A binder for this site on the bacterial ribonuclease VapC had to satisfy two kinds of chemistry at once. The mostly helical surface mixed leucines, valine and tryptophan, which suit nonpolar partners, with acidic and basic side chains, which are costly to strip of water unless given polar partners in return.

Target sequence: MRFLLDTCVLSELLRAVPAQPVVDWIAAQEEVDLCISVLTVGEIHKGAEKVSDPARRTKIRKWLERDLTERFYGRILPIDIQVARVWGTVQAKAEANGRPMPAIDGLIAATAIAHDLTVVTRNTRDMEISGVSLLNPWTS

Starting nanobody sequence: QLQLVESGGGLVQAGGSLRLSCTASGSAYSMGWFRQGPGKEREFVAVILWNGGTIYYVDSVKGRFTISRDNAKNTLYLQMNSLKSEDTAVYYCAAGFFGEDNFYYWGKGTRVTVSS

Residues are numbered sequentially along each chain, not by an antibody scheme. All structures and effects on binding were a prediction model's estimates, presumably reasonable but never measured. Each mutant was built on the best design so far and compared with it.

## Mutant 1: G99->D/N102->D

The binder's G99 grazed target D67, and its N102 grazed target L13 and L14. With both changed to aspartate, the model predicted impaired binding. The mutant could not be placed reliably and was dropped. Carboxylates were plausibly unwelcome beside an acid and nonpolar leucines, though either replacement could have been responsible.

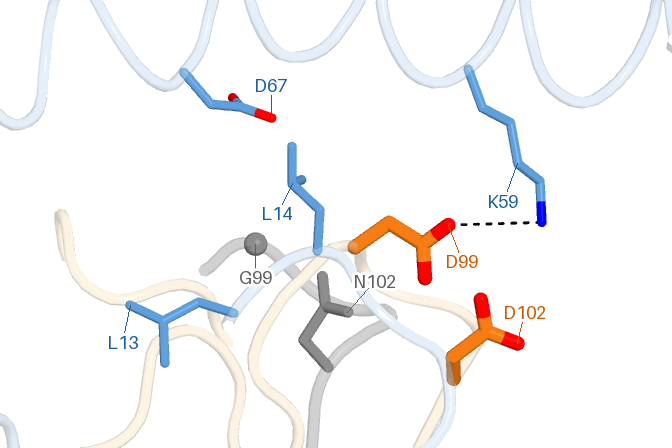
G99->D/N102->D near target L13, L14, K59 and D67, with old side chains gray, new ones orange and target residues blue. Dashes in these pictures mark polar contacts in a single prediction; some don't hold up in repeat predictions, and the text doesn't count them.

## Mutant 2: W50->R/E100->Y

Neither W50 nor E100 of the binder touched the target consistently. Predicted affinity following W50->R/E100->Y turned out far higher, and both replacements were kept. R50 formed a salt bridge with target E31, despite lying near the like-charged target R71, while Y100 rested against target K59 and W63. Elsewhere, binder L49 and T54 engaged target D67, and binder D101 lost its salt bridge to target K59. Charge pairing and aromatic packing may both have helped, but neither replacement was tried alone.

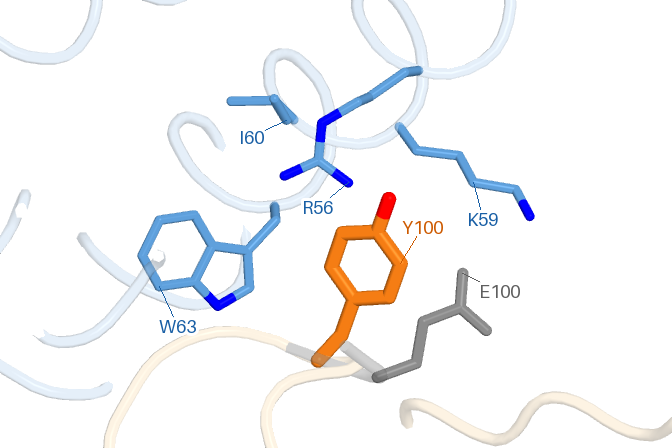
E100->Y near target R56, K59, I60 and W63, with the old binder laid onto the new pose.

## Mutant 3: F98->G

The binder's F98 nestled among target L10, L13, L14, W63 and L68. F98->G was worth a look because it impaired predicted binding, so phenylalanine stayed. The glycine backbone hydrogen-bonded to target W63, the binder shifted, and its R50 lost the salt bridge to target E31. In this background, the new bond apparently did not repay those changes and the missing ring.

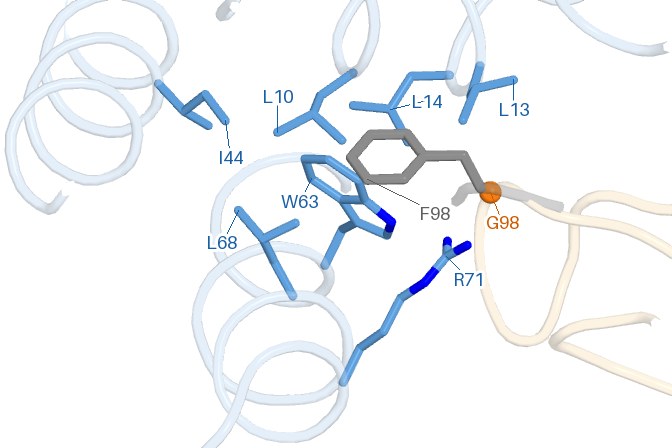
F98->G among target L10, L13, L14, W63 and L68.

## Mutant 4: Y104->H

The binder's Y104 hydrogen-bonded to the backbone of target L13 and lay against L13, P18 and V23. If given Y104->H, the binder was expected to bind more strongly, and this replacement was carried forward. Histidine preserved the same contacts, while binder F98 reached target I44 and binder Y100 reached target I60. The smaller polar ring may have let the loop settle closer.

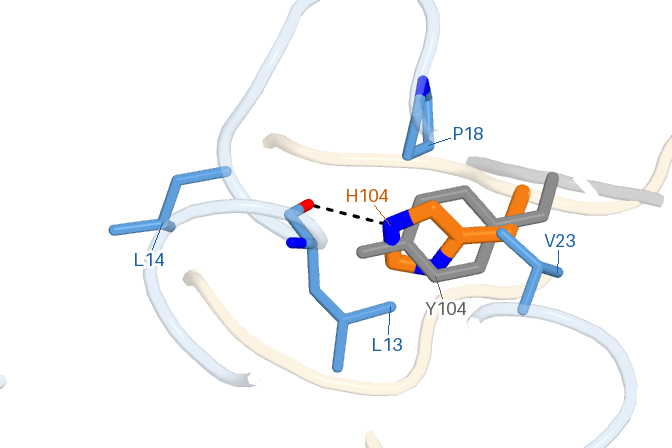
Y104->H beside target L13, L14, P18 and V23.

## Mutant 5: F98->K

The ring of binder F98 now touched target L10, L13, L14, I44, W63 and L68. Applied to the best design so far, F98->K strongly disfavored modelled binding and was discarded. No dependable pose emerged, but burying a charged amine among nonpolar side chains would probably have been costly.

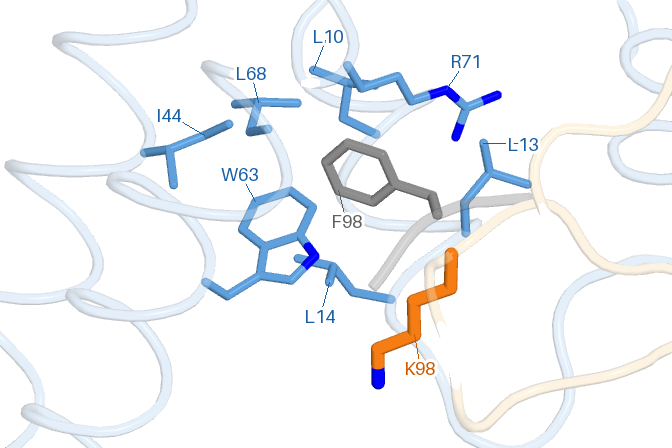
F98->K among target L10, L13, L14, I44, W63 and L68.

## Mutant 6: Y56->R

The binder's Y56 leaned on target K59. Had the binder taken on Y56->R, the predicted result would have been a large loss of binding, so tyrosine remained. The arginine lay near target R66, and the pose shifted, breaking hydrogen bonds from binder Y29 and T54 to target W63 and D67, respectively. Repulsion between the arginines likely outweighed gains elsewhere, including a restored salt bridge between binder D101 and target K59.

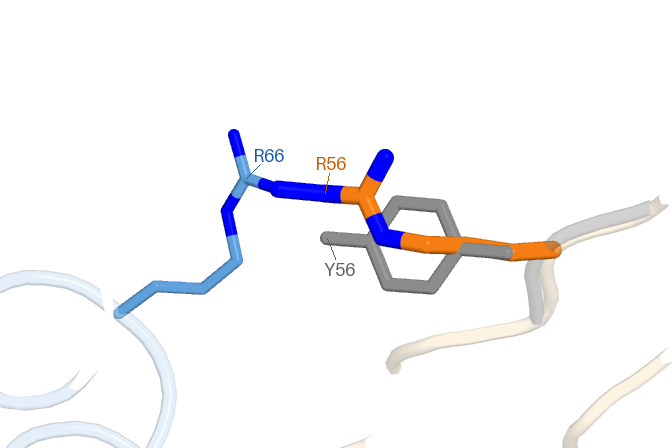
Y56->R near target R66, with the old binder laid onto the new pose.

## Mutant 7: F98->Y

This replacement added a hydroxyl to the binder ring lodged among the target's leucines, I44 and W63. The model predicted greatly impaired binding, and the mutant was set aside. Y98 still touched target L10, L13, L14 and W63, but no longer I44 or L68, and binder Y29 and T54 again lost their hydrogen bonds. The polar tip presumably kept the ring from seating as deeply.

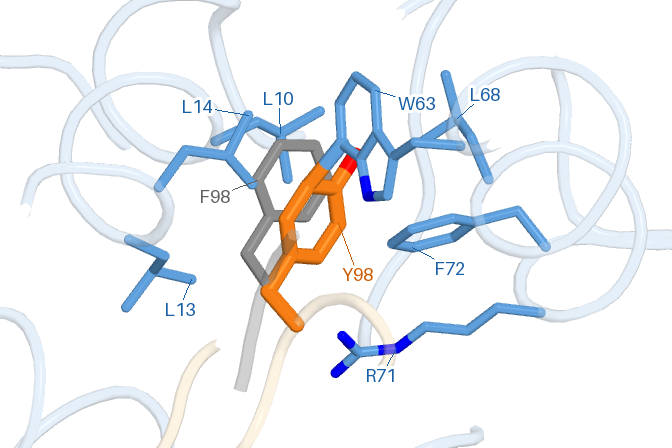
F98->Y among target L10, L13, L14, W63, L68 and F72.

## Mutant 8: F98->G

The binder's F98 ring was again removed from the target's nonpolar cluster, this time with H104 in the binder. Computed affinity turned out higher, and glycine was adopted. Its backbone hydrogen-bonded to target W63 as before. In the shifted pose, binder Y29 moved its hydrogen bond from target W63 to D67, and binder L49 moved from target D67 to R66.

Mutants 3 and 8 differed only at position 104, so the predicted effect of glycine depended on that residue. Histidine perhaps allowed a seating that tyrosine did not, although the contacts did not show how.

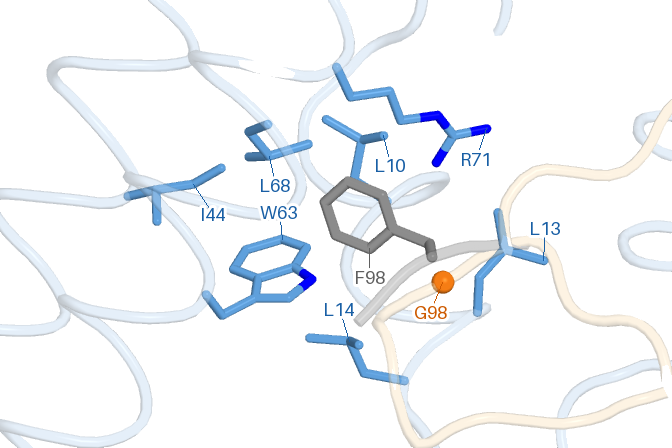
F98->G among target L10, L13, L14, I44, W63 and L68.

## Mutant 9: G99->S

The binder's G99 only brushed target L14, W63 and D67. G99->S merited attention because it weakened predicted binding, and it was not retained. Serine made the same faint contacts, while binder L49 left target R66 and binder Y29 gained a hydrogen bond to the backbone of target D67. These changes explained little, but a loop needing glycine's flexibility would also fit mutant 1.

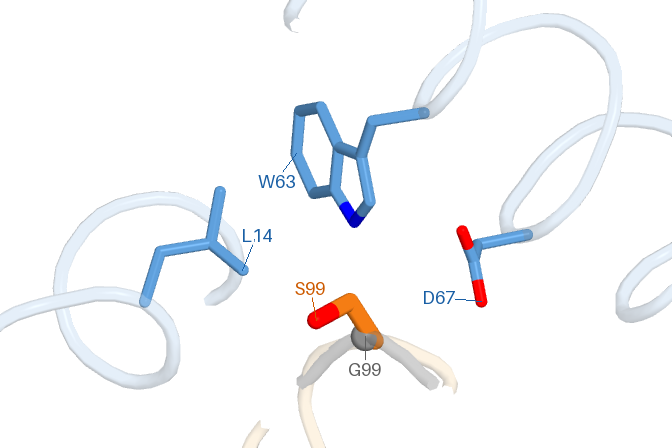
G99->S near target L14, W63 and D67.

## Mutant 10: Y105->V

The binder's Y105 covered target V23 and A27 and hydrogen-bonded to target D24. If edited by Y105->V, the binder was expected to bind less strongly, so tyrosine was kept. Valine made no lasting contact, probably because it lacked both the reach and the hydroxyl.

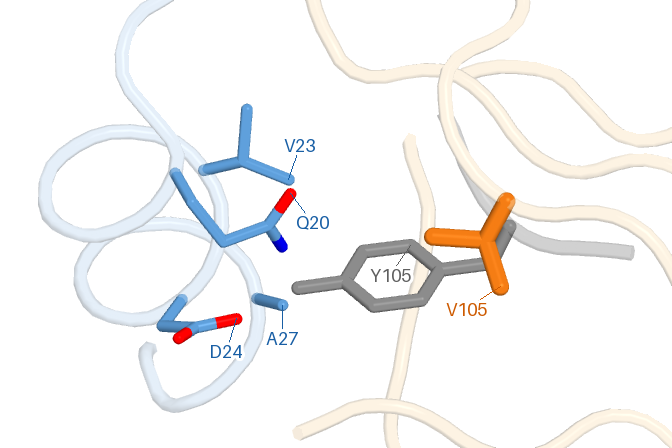
Y105->V beside target Q20, V23, D24 and A27.

## Mutant 11: L49->F

The binder's L49 rested against target R66. Applied to the best design so far, L49->F heavily disfavored computed binding and was rejected. The ring lay on target D67 instead, binder Y100 lost its packing with target R66, and binder H104 lost its packing with target L13. The extra bulk seemed to disturb the fit well beyond its own position.

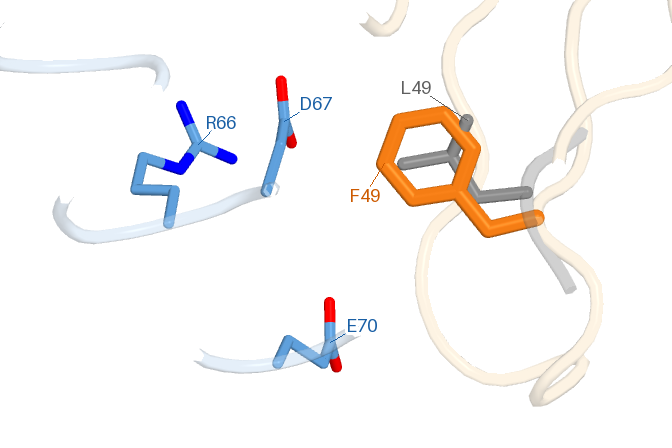
L49->F near target R66, D67 and E70.

## Mutant 12: H104->F

The binder's H104 hydrogen-bonded to the backbone of target L13 and touched L13, P18 and V23. Taking on H104->F brought a large predicted loss of binding, and histidine stayed. The model found no trustworthy placement. Phenylalanine offered a ring without the hydrogen-bonding group of histidine or tyrosine, which suggested that the bond mattered.

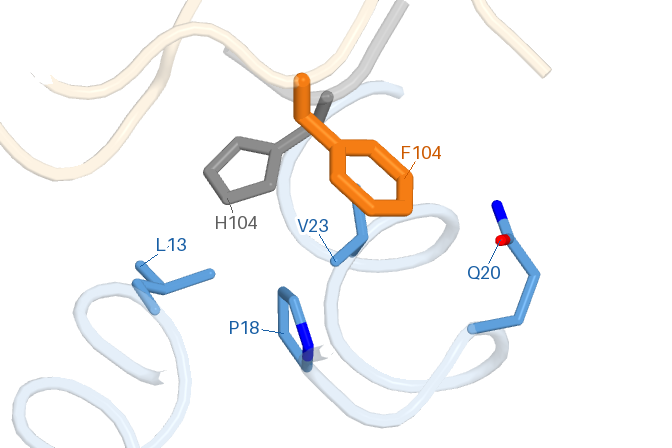
H104->F beside target L13, P18, Q20 and V23.

## Mutant 13: G98->L

The binder's G98 held target W63 through a backbone hydrogen bond. For G98->L, the model predicted much poorer binding, so glycine remained. Leucine reached target L10, L13, L14 and W63, and binder R50 regained its salt bridge to target E31. However, the pose shifted, taking binder Y29 off target D67 and binder L49 off target R66. Partly refilling the cluster apparently sacrificed the glycine arrangement without matching phenylalanine's fit.

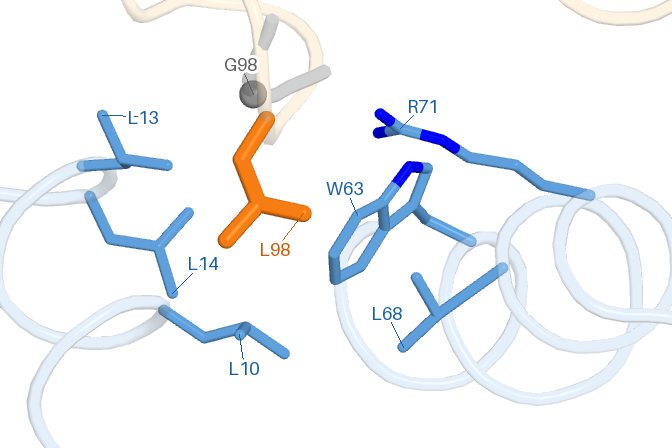
G98->L among target L10, L13, L14, W63 and L68.

## Mutant 14: H104->I

Isoleucine replaced the binder histidine that bonded to the backbone of target L13 and lay against L13, P18 and V23. Predicted affinity turned out far lower, and the mutant was dropped. I104 kept target P18 and V23 but lost L13 altogether. As with phenylalanine, nonpolar surface seemed a poor substitute for the hydrogen bond.

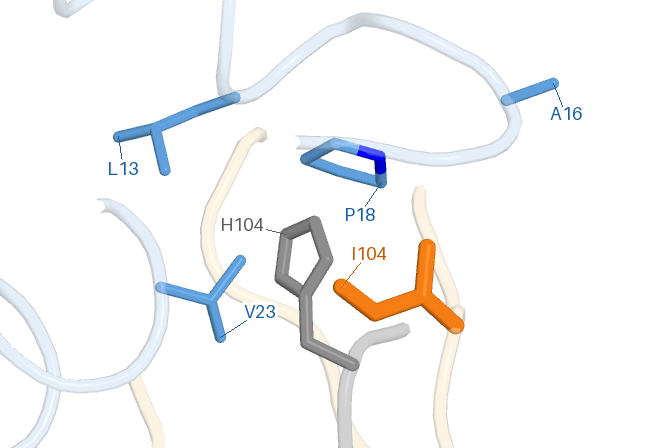
H104->I beside target L13, A16, P18 and V23.

## Mutant 15: Y29->F/D101->E

The binder's Y29 hydrogen-bonded to target D67 and touched D67 and R71, while its D101 scarcely reached target K59. Y29->F/D101->E was instructive because it impaired modelled binding, and neither replacement was kept. F29 preserved the packing without the hydrogen bond, E101 formed a salt bridge with target K59, and binder G98 lost its bond to target W63. The lost bonds may have outweighed the new ion pair, but the effects of the replacements could not be separated.

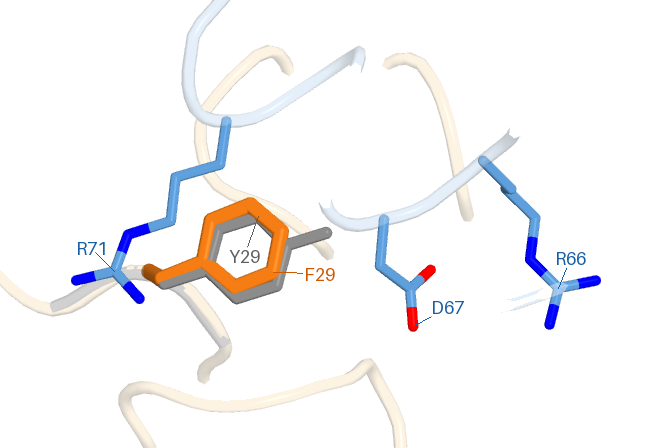
Y29->F near target R66, D67 and R71.

## What the target wanted

The best design overall was mutant 8, which carried W50->R/F98->G/E100->Y/Y104->H. It was predicted to bind far better than the starting nanobody, and its interface was modelled with confidence.

Final sequence: QLQLVESGGGLVQAGGSLRLSCTASGSAYSMGWFRQGPGKEREFVAVILRNGGTIYYVDSVKGRFTISRDNAKNTLYLQMNSLKSEDTAVYYCAAGFGGYDNFHYWGKGTRVTVSS

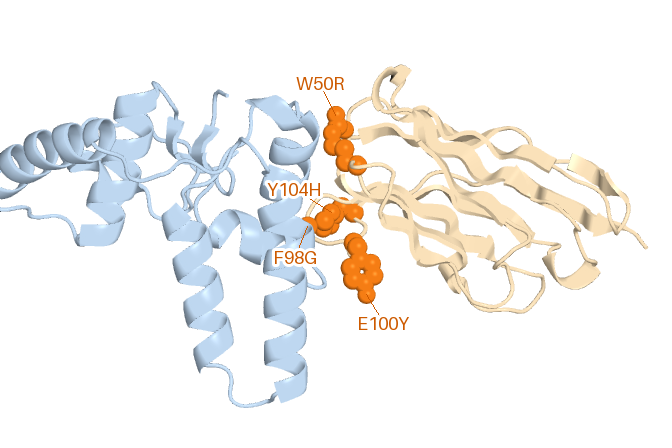
The final complex, with the target pale blue, the binder pale orange and side chains that differ from the start as orange spheres.

The predictions favored binder rings that both packed and hydrogen-bonded: H104 at target L13, P18 and V23, Y105 at target V23, D24 and A27, and probably Y29 at target D67 and R71. Beside target R66, they preferred the uncharged Y56 and the modestly sized L49. Binder R50 and Y100, favored as a pair, ended against target E31 and against target R66 and D67, respectively. Binder F97, never varied, covered target I26 and A27.

The choice at binder position 98 depended on context: phenylalanine was preferred alongside Y104, and glycine alongside H104. The predictions argued against lysine, tyrosine or leucine there, and against replacing G99, adding bulk at 49, putting a positive charge at 56, shortening 105 or making 104 purely nonpolar.